# Fitting a nanobody to the helical face of an ABM domain

The surface that the binder covers is mostly helical, with a short loop at one edge. It mixes small and nonpolar side chains with a few acidic and polar ones, and it belongs to an ABM domain-containing protein from Actinomycetota.

Target sequence: MAVIETHTFRLRAGADEEAFLQTDKLVQTAFIANQPGFVRRTTARGIDREWIVIVLWRSDADATAAAAVPHDSVAAFAGFTEAVATKRYTTLD

Starting nanobody (VHH) sequence: DVQLQASGGGSVQAGGSLRLSCVASQNLDRLNIMGWYRQVPGSQRERVALILLSVTDYAGSVEGRFTISRDNAKNSIYLQMNNLKPEDSAVYYCRAATVGSYWGQGTQVTVSS

Computed backbone of the complex, before any changes:
């Protein structure tokens, strides 16, 4: 069963948004595109300074396995963020 | 406040090489994204190369010709530019960013046909 994983967060006070977006691109190109079961990833700016990253995985196991892999780009991404919430949803199709 | 000093620009014939250096005035967090940008008069600055620890990213126009590297012991990044073309002529700026953003003064690169 495919899963959708969401990460909502705010950027830390004083964060350089351009640098955050460059780091977000590195997560995509250097890490997540190479993970087994990866399908799609989208980053969006929300209201009230909130951001969301949405990831589609082929399975729950693939999403869980990717979350366990350390990578420098993911560590740097986390350095920009606060108030992080992660949720996972099973698709009905 | 962090100061960045870029150097190594100059004039070279097409096909030649140059190496740019950028030195930070103090030790930077290893998780800083650092990079090189370039600008010609009348245009916006454009990304050339980025480095975050061992992860690199290049503009398509320079991939395979330019190499970015980082020496944390010297608080420095470098840009090795090979097989230079006249369209690479620009002022080159270094940048360090994480929560804050710092820019160096530019260094001019001029490539003659």
């Amino acid at each position: 069963m495919a899963v959708i994983e969401t990460h909502t967060f705010r950027l830390r006070a004083g964060a350089d948004e351009e640098a955050f977006l460059q780091t977000d691109k590195l997560v995509q190109t250097a890490f997540i595109a190479n993970q087994p079961g990866f399908v799609r990833r989208t980053t969006a700016r929300g209201i009230d300074r909130e951001w969301i990253v949405i990831v589609l995985w082929r399975s729950d196991a693939d999403a869980t396995a990717a979350a366990a892999v350390p990578h420098d780009s993911v560590a740097a991404f986390a350095g920009f963020t606060e108030a992080v919430a992660t949720k996972r949803y099973t698709t009905l199709d | 406040d962090v100061q960045l000093q870029a150097s190594g620009g100059g004039s070279v014939q097409a096909g030649g090489s140059l190496r740019l250096s950028c030195v930070a005035s103090q030790n930077l967090d290893r998780l800083n994204i650092m990079g090189w940008y370039r600008q010609v008069p009348g245009s916006q600055r454009e990304r050339v190369a980025l480095i975050l620890l061992s992860v690199t990213d290049y503009a398509g126009s320079v991939e395979g010709r330019f190499t970015i590297s980082r020496d944390n012991a010297k608080n420095s990044i470098y840009l090795q530019m090979n097989n230079l073309k006249p369209e690479d002529s620009a002022v080159y700026y270094c940048r360090a960013a994480t929560v804050g953003s710092y820019w160096g003064q530019g260094t001019q690169v001029t490539v003659s046909s």

Residues are numbered sequentially along each chain, not by an antibody scheme. Nothing was tested at the bench: all structures and binding effects are model predictions.

At each step, a script edited the binder and the variant was compared with the baseline, the best design up to that point. The first baseline was the starting nanobody, which the model could not place confidently on the target.

## CDR2 and its neighbouring loops

Step 1 changed Leu52 to Asn in CDR2. Without a trustworthy pose, the leucine had no known partners. Next to the baseline, the variant was predicted to bind worse. Its placement was also uncertain, so no contact explained the cost of this more polar side chain, and the edit was dropped.

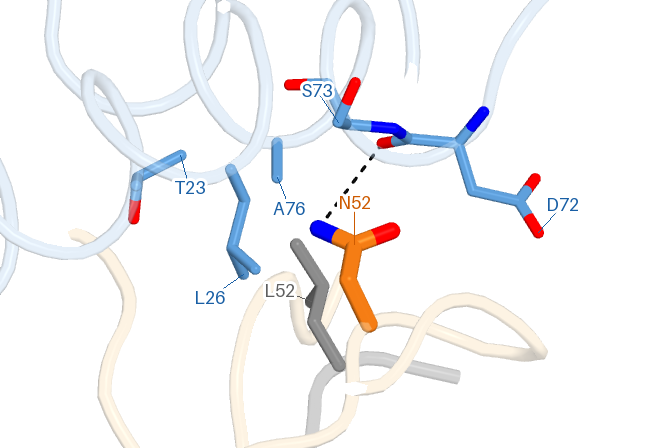
Leu52 to Asn near target Thr23, Leu26 and Ser73, with the old side chain in gray, the new one in orange and target residues in blue. In every panel, a dashed line is a polar contact in that particular model; the text goes by what most predictions agree on, which may be fewer bonds.

Step 2 combined Leu53 to Asp and Val55 to Trp in CDR2 with Arg95 to Tyr and Ser101 to His in CDR3. None of the old residues had established contacts. After these edits, the binder showed a loss in predicted affinity. The pose remained unresolved, no single edit could be blamed, and the baseline stood.

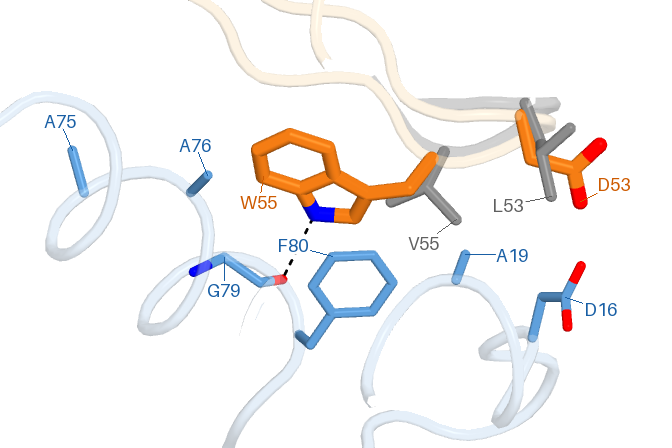
Val55 to Trp and Leu53 to Asp, with target Asp16, Ala19, Ala76 and Phe80.

Step 3 made Leu31 to Phe in CDR1, Leu52 to His and Thr56 to Ile in CDR2, and Ala97 to Met in CDR3, again with no known contacts to start from. With these in place, predicted binding stayed about level. No dependable pose emerged, and the edits were set aside. Such a tie could conceal offsetting effects.

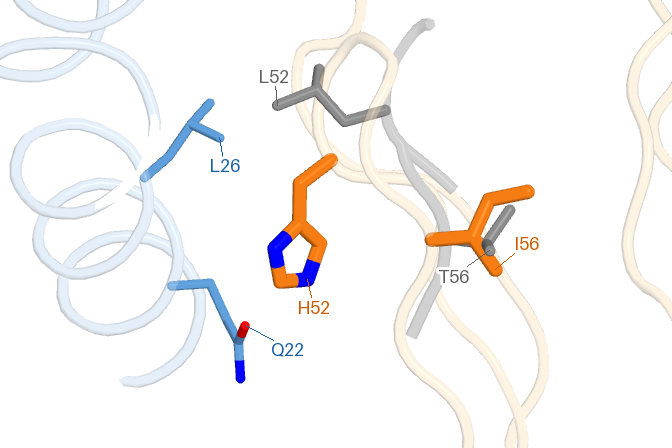
Leu52 to His and Thr56 to Ile, with target Gln22 and Leu26.

## CDR1 and CDR3 at the rim

Step 4 changed only Leu31 to Met, at a position whose surroundings were still undefined. The predicted outcome was a large improvement, and this variant became the baseline. The binder's contacts could now be read, yet Met31 itself had no consistent partner on the target. Its benefit may have been indirect, perhaps through the shape of CDR1.

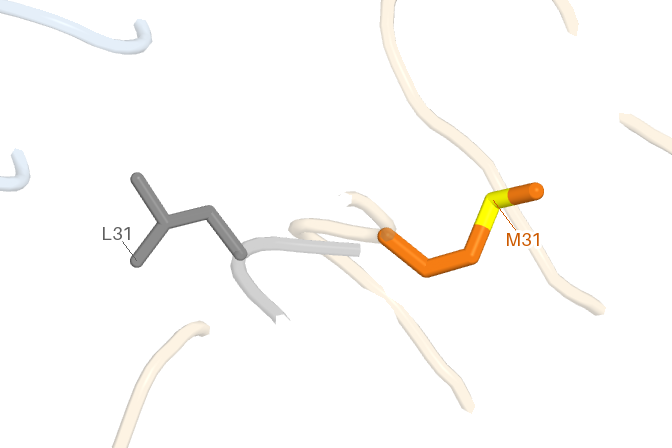
Leu31 to Met, with no target residue near enough to be drawn.

Step 5 changed Gly100 to Arg in CDR3, where the glycine grazed target Gly14 and Asp16. The mutant was expected to bind more avidly than the baseline and was carried forward. Arg100 brushed the same residues and formed no salt bridge, so contacts did not account for the gain. One possibility was that replacing a flexible glycine steadied the loop.

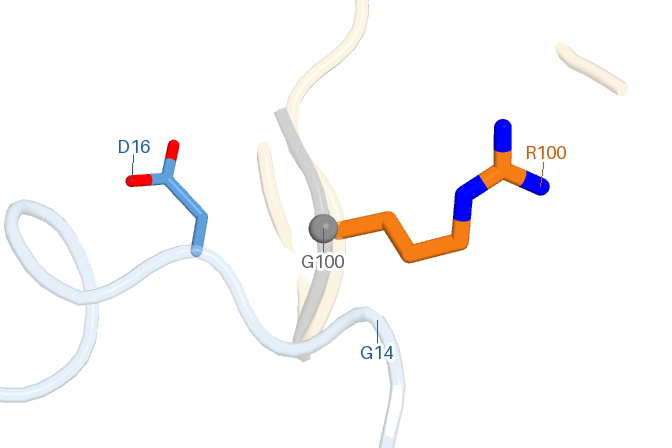
Gly100 to Arg beside target Gly14 and Asp16.

## Contacts along the helices

Step 6 made Leu50 to Ile, Leu52 to Ser, Ala97 to Gly and Thr98 to Glu. Leu52 had rested against target Leu26, while the others lay lightly on the target: Leu50 at Gln22, Ala97 at Ala19, and Thr98 at Ala19 and Phe80. Next to the baseline, the variant was predicted to bind far worse and was rejected. It could no longer be placed reliably. Lost leucine packing, a looser CDR3 and a charge beside nonpolar residues were all plausible causes.

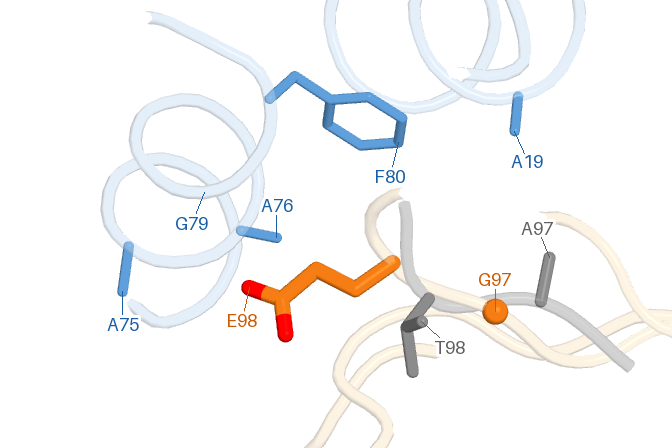
Thr98 to Glu and Ala97 to Gly, with target Ala19, Ala76 and Phe80.

Step 7 made Asn32 to Leu, Ile33 to Arg, Leu52 to Ile and Thr98 to Ser. In the baseline, Ile33 packed against target Ala19 and Leu52 against Leu26, while Asn32 skimmed Ala76 and Thr98 skimmed Ala19 and Phe80. After these edits, the binder showed a large loss in computed affinity. Its pose became uncertain, and the baseline stayed. A long, charged arginine probably suited the small Ala19 surface poorly, although that edit was not isolated.

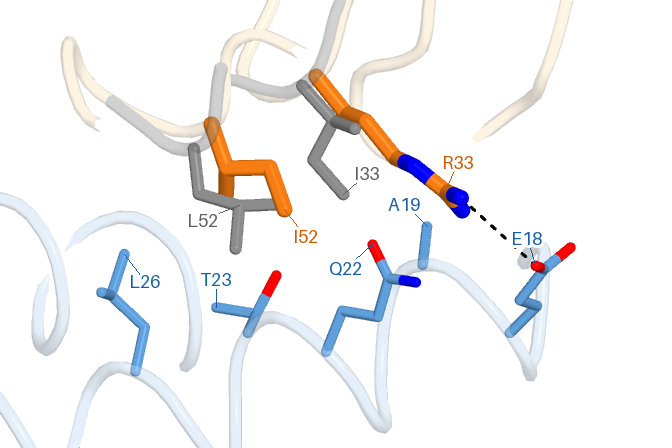
Ile33 to Arg and Leu52 to Ile, with target Ala19, Gln22 and Leu26.

Step 8 tried Thr98 to Ser alone, removing a methyl group from the residue that grazed target Ala19 and Phe80. With serine in place, predicted binding stayed about level, and the edit was not adopted. Ser98 kept the same faint contacts, and binder Ile33 picked up packing against target Gln22. The methyl seemed dispensable, which pointed to the other edits as the trouble in step 7.

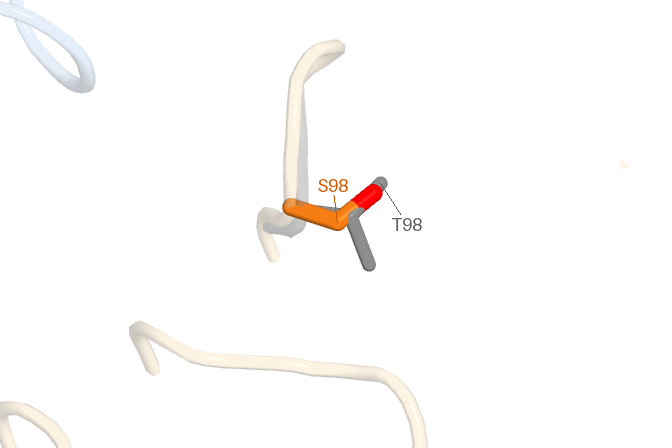
Thr98 to Ser, with no target residue close enough to be shown.

Step 9 changed Val55 to Tyr in CDR2, where the valine lay against target Leu26. The predicted outcome was essentially no change, so the baseline kept valine. The tyrosine retained Leu26 and extended to target Ala30. There was evidently room for an aromatic ring, but wider contact alone brought no computed advantage.

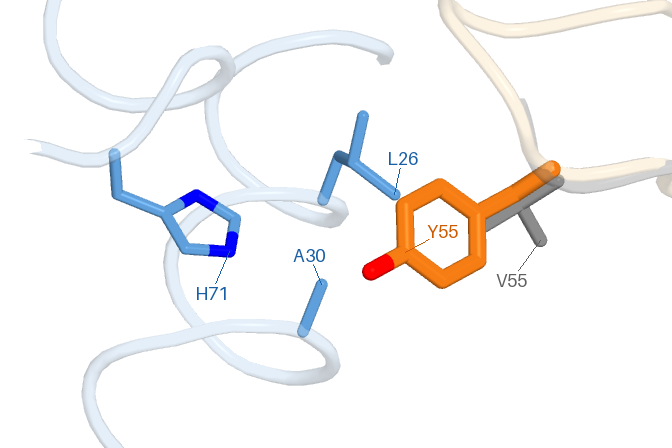
Val55 to Tyr, with target Leu26, Ala30 and His71.

## CDR3 and the surface around target Asp16

Step 10 made Asn32 to Ser, Leu53 to His, Thr98 to Val and Val99 to Ile. Leu53 had nestled against target Leu26, Asp72 and Ser73. Val99 had packed against Ala15 and Phe80, with a hydrogen bond between its backbone and that of Asp16. Asn32 had brushed Ala76, and Thr98 had brushed Ala19 and Phe80. The mutant was expected to bind far less avidly than the baseline and was discarded.

His53 retained only target Asp72, and Ile99 kept Ala15 and the backbone bond but lost Phe80. Ser32 had no steady partner, and Val98 merely grazed Phe80. Binder Ile33 shifted from target Ala19 to Gln22, binder Tyr37 lost its hydrogen bond and packing with target Glu18, and binder Arg47 came near the like-charged target Lys25. Binder Met31 did reach target Ala75, but the pattern suggested that the whole nanobody had slipped into a poorer fit.

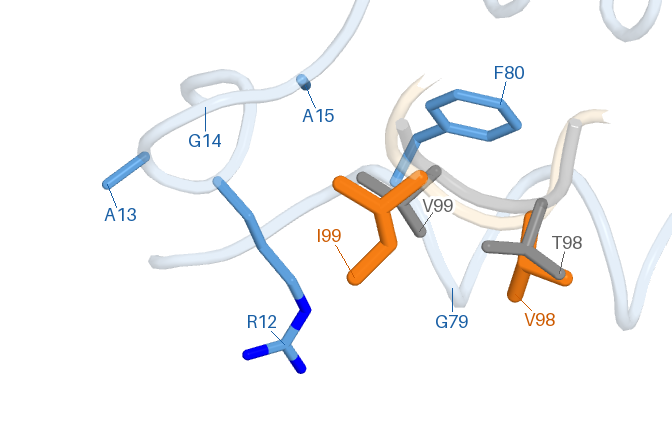
Val99 to Ile and Thr98 to Val, with target Gly14, Ala15 and Phe80.

Step 11 changed only Arg95 to Pro. The arginine had formed a salt bridge with target Asp16 and a hydrogen bond to Gln22. Next to the baseline, the variant was predicted to bind far worse, and arginine was retained. No reliable pose survived. Proline can supply neither interaction and also constrains the backbone, so the loss probably reflected a missing polar anchor, a distorted CDR3 base, or both.

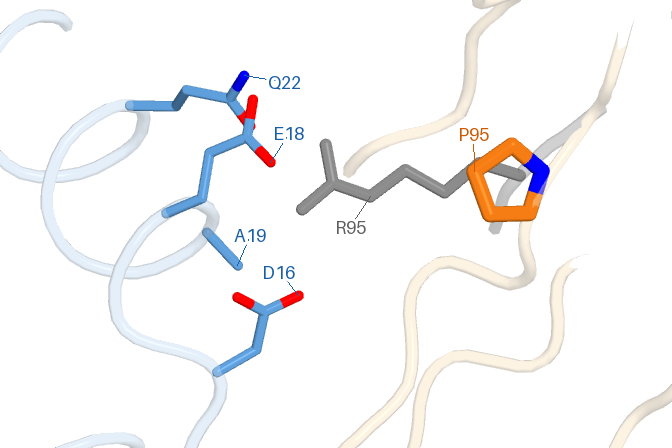
Arg95 to Pro, with target Asp16, Glu18 and Gln22.

## The loops around the central contacts

Step 12 combined Met31 to Phe, Met34 to Val, Val55 to Tyr and Thr98 to Ser. Neither methionine had a steady target partner, while Val55 sat against target Leu26 and Thr98 grazed Ala19 and Phe80. After these edits, the binder showed a gain in predicted affinity, and all were carried into the new baseline.

Tyr55 covered target Leu26 and Ala30, Ser98 kept its light contacts, and binder Leu52 gained packing against target Gln22. Phe31 and Val34 made no consistent contact. Since the edits at 55 and 98 had each been neutral alone, the gain may have come from the CDR1 pair or from the combination.

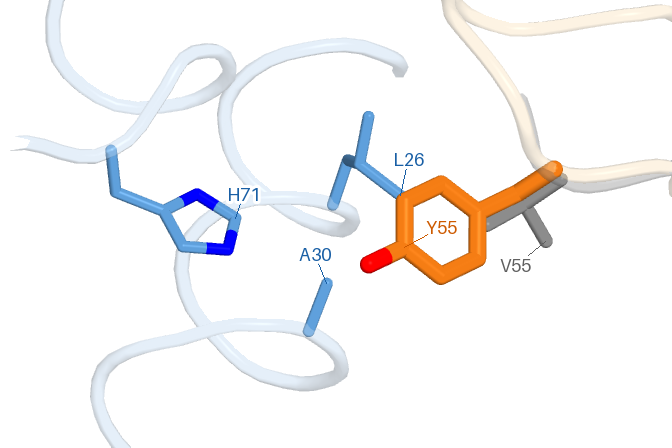
Val55 to Tyr beside target Leu26, Ala30 and His71.

Step 13 made Asn32 to Arg, Tyr55 to Ile, Arg95 to Glu and Ser101 to Asp. Asn32 had skimmed target Ala76, and Tyr55 had covered Leu26 and Ala30. Arg95 had paired with Asp16 and Gln22, while Ser101 packed against Asp16 and hydrogen-bonded to it. With these edits in place, predicted binding fell sharply, and the baseline was kept. The pose was no longer dependable. Turning partners of an aspartate into acids likely replaced attraction with repulsion, though the other edits may have contributed.

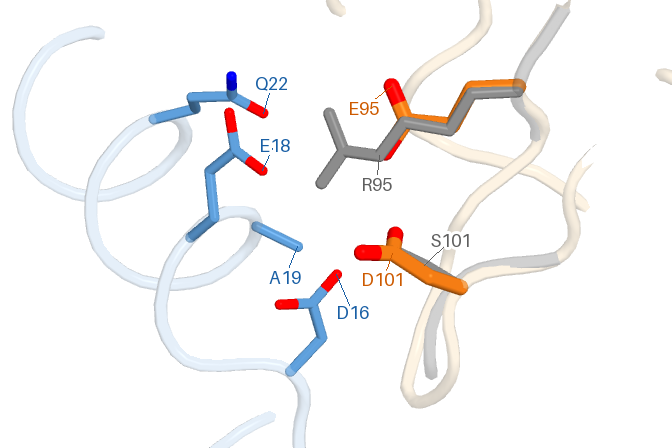
Ser101 to Asp and Arg95 to Glu, with target Asp16, Glu18 and Gln22.

Step 14 made Ile33 to Gln, Tyr55 to Ile, Arg100 to Asn and Ser101 to Arg. On the target, Ile33 had packed against Ala19, Tyr55 had covered Leu26 and Ala30, Arg100 had grazed Gly14 and Asp16, and Ser101 had bonded to Asp16. The predicted outcome was a steep decline, and none was kept. The model could not settle on a placement. Possible causes included a polar residue against Ala19 and crowding at position 101, even with a charge complementary to Asp16.

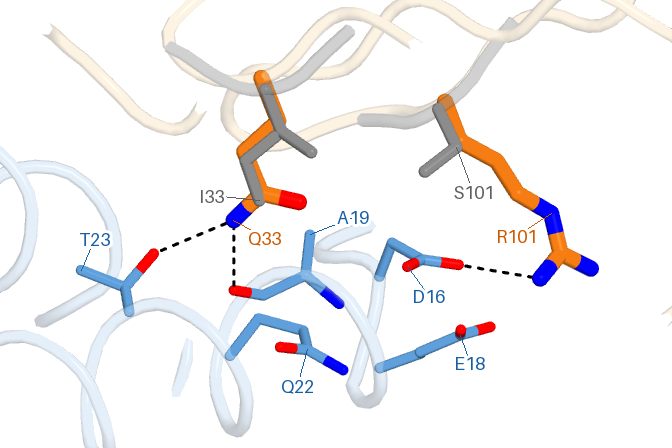
Ile33 to Gln and Ser101 to Arg, with target Asp16, Ala19 and Gln22.

## CDR3 against the target's loop

Step 15 changed Ser101 to Gly, removing the side chain that packed and hydrogen-bonded against target Asp16. The mutant was expected to bind about as well as the baseline, which kept serine. Gly101 only brushed Asp16, and binder Arg95 lost its hydrogen bond to target Gln22. Both hydrogen bonds thus appeared expendable here, perhaps because the Arg95 salt bridge remained.

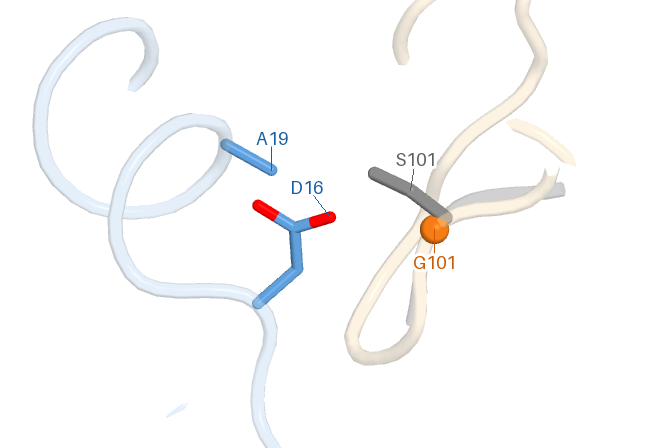
Ser101 to Gly, with target Asp16 and Ala19.

Step 16 changed Arg100 to Thr, where the arginine lightly touched target Gly14 and Asp16. Next to the baseline, the variant was predicted to bind about equally well and was not adopted. Threonine made the same glancing contacts. This suggested that the gain in step 5 owed more to replacing glycine than to adding positive charge.

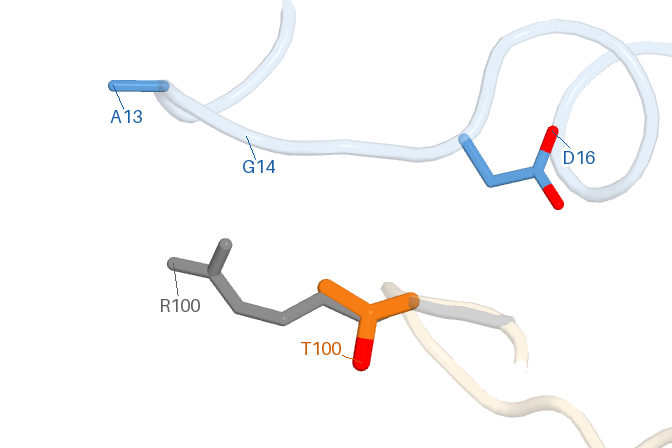
Arg100 to Thr, with target Ala13, Gly14 and Asp16.

Step 17 made Ile33 to Val, Leu53 to Val, Val99 to Gly and Ser101 to Phe. Ile33 had packed against target Ala19, and Leu53 against Leu26, Asp72 and Ser73. Val99 had met Ala15, Phe80 and the Asp16 backbone, and Ser101 had bonded to Asp16. After these edits, the binder showed a large loss in predicted affinity, and the baseline stood. The placement became uncertain. Shrinking the nonpolar side chains probably left gaps, while phenylalanine may have crowded Asp16, but these effects could not be separated.

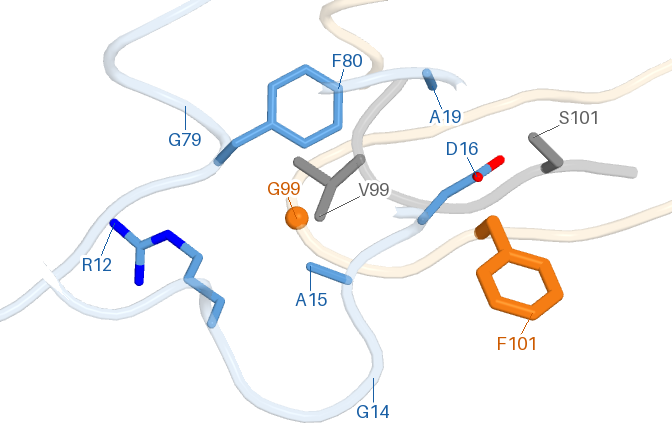
Val99 to Gly and Ser101 to Phe, with target Ala15, Asp16 and Phe80.

## The whole interface

The best design was the one from step 12, with a confidently modelled interface and far better predicted binding than the start. Its net edits were Leu31 to Phe, Met34 to Val, Val55 to Tyr, Thr98 to Ser and Gly100 to Arg.

Final sequence: DVQLQASGGGSVQAGGSLRLSCVASQNLDRFNIVGWYRQVPGSQRERVALILLSYTDYAGSVEGRFTISRDNAKNSIYLQMNNLKPEDSAVYYCRAASVRSYWGQGTQVTVSS

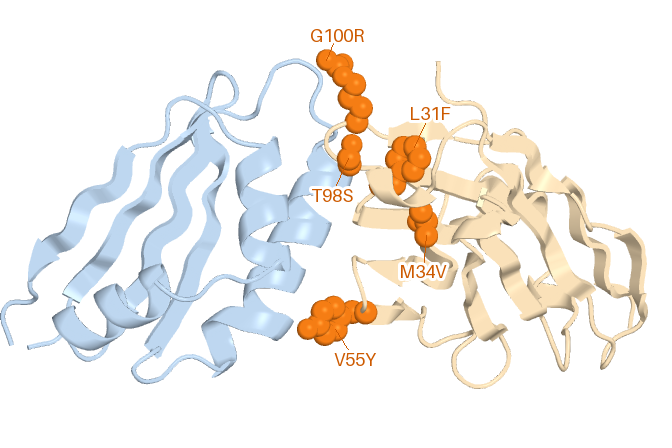
The final complex, with the target in pale blue, the binder in pale orange and side chains that differ from the start as orange spheres.

The predictions favored a binder with a polar anchor beside closely fitted nonpolar packing. Arg95 supplied the positive charge for target Asp16, and framework Tyr37 hydrogen-bonded to target Glu18 and Gln22. Medium-sized aliphatic side chains did much of the packing: binder Ile33 on target Ala19, Leu52 on Gln22, Leu53 on Leu26, Asp72 and Ser73, and Val99 on Ala15 and Phe80, with its backbone bonded to Asp16.

The binder's rim allowed more freedom: valine or tyrosine at 55, threonine or serine at 98, arginine or threonine at 100, and a small residue at 101. Position 31 mattered despite lacking steady contact, with methionine preferred to leucine and phenylalanine present in the best design.

The predictions disfavored proline at 95 and, more weakly supported, asparagine at 52. On the less certain evidence of combined edits, they also argued against acids facing target Asp16, bulk at 101, and polar or shrunken replacements at 33, 53 and 99.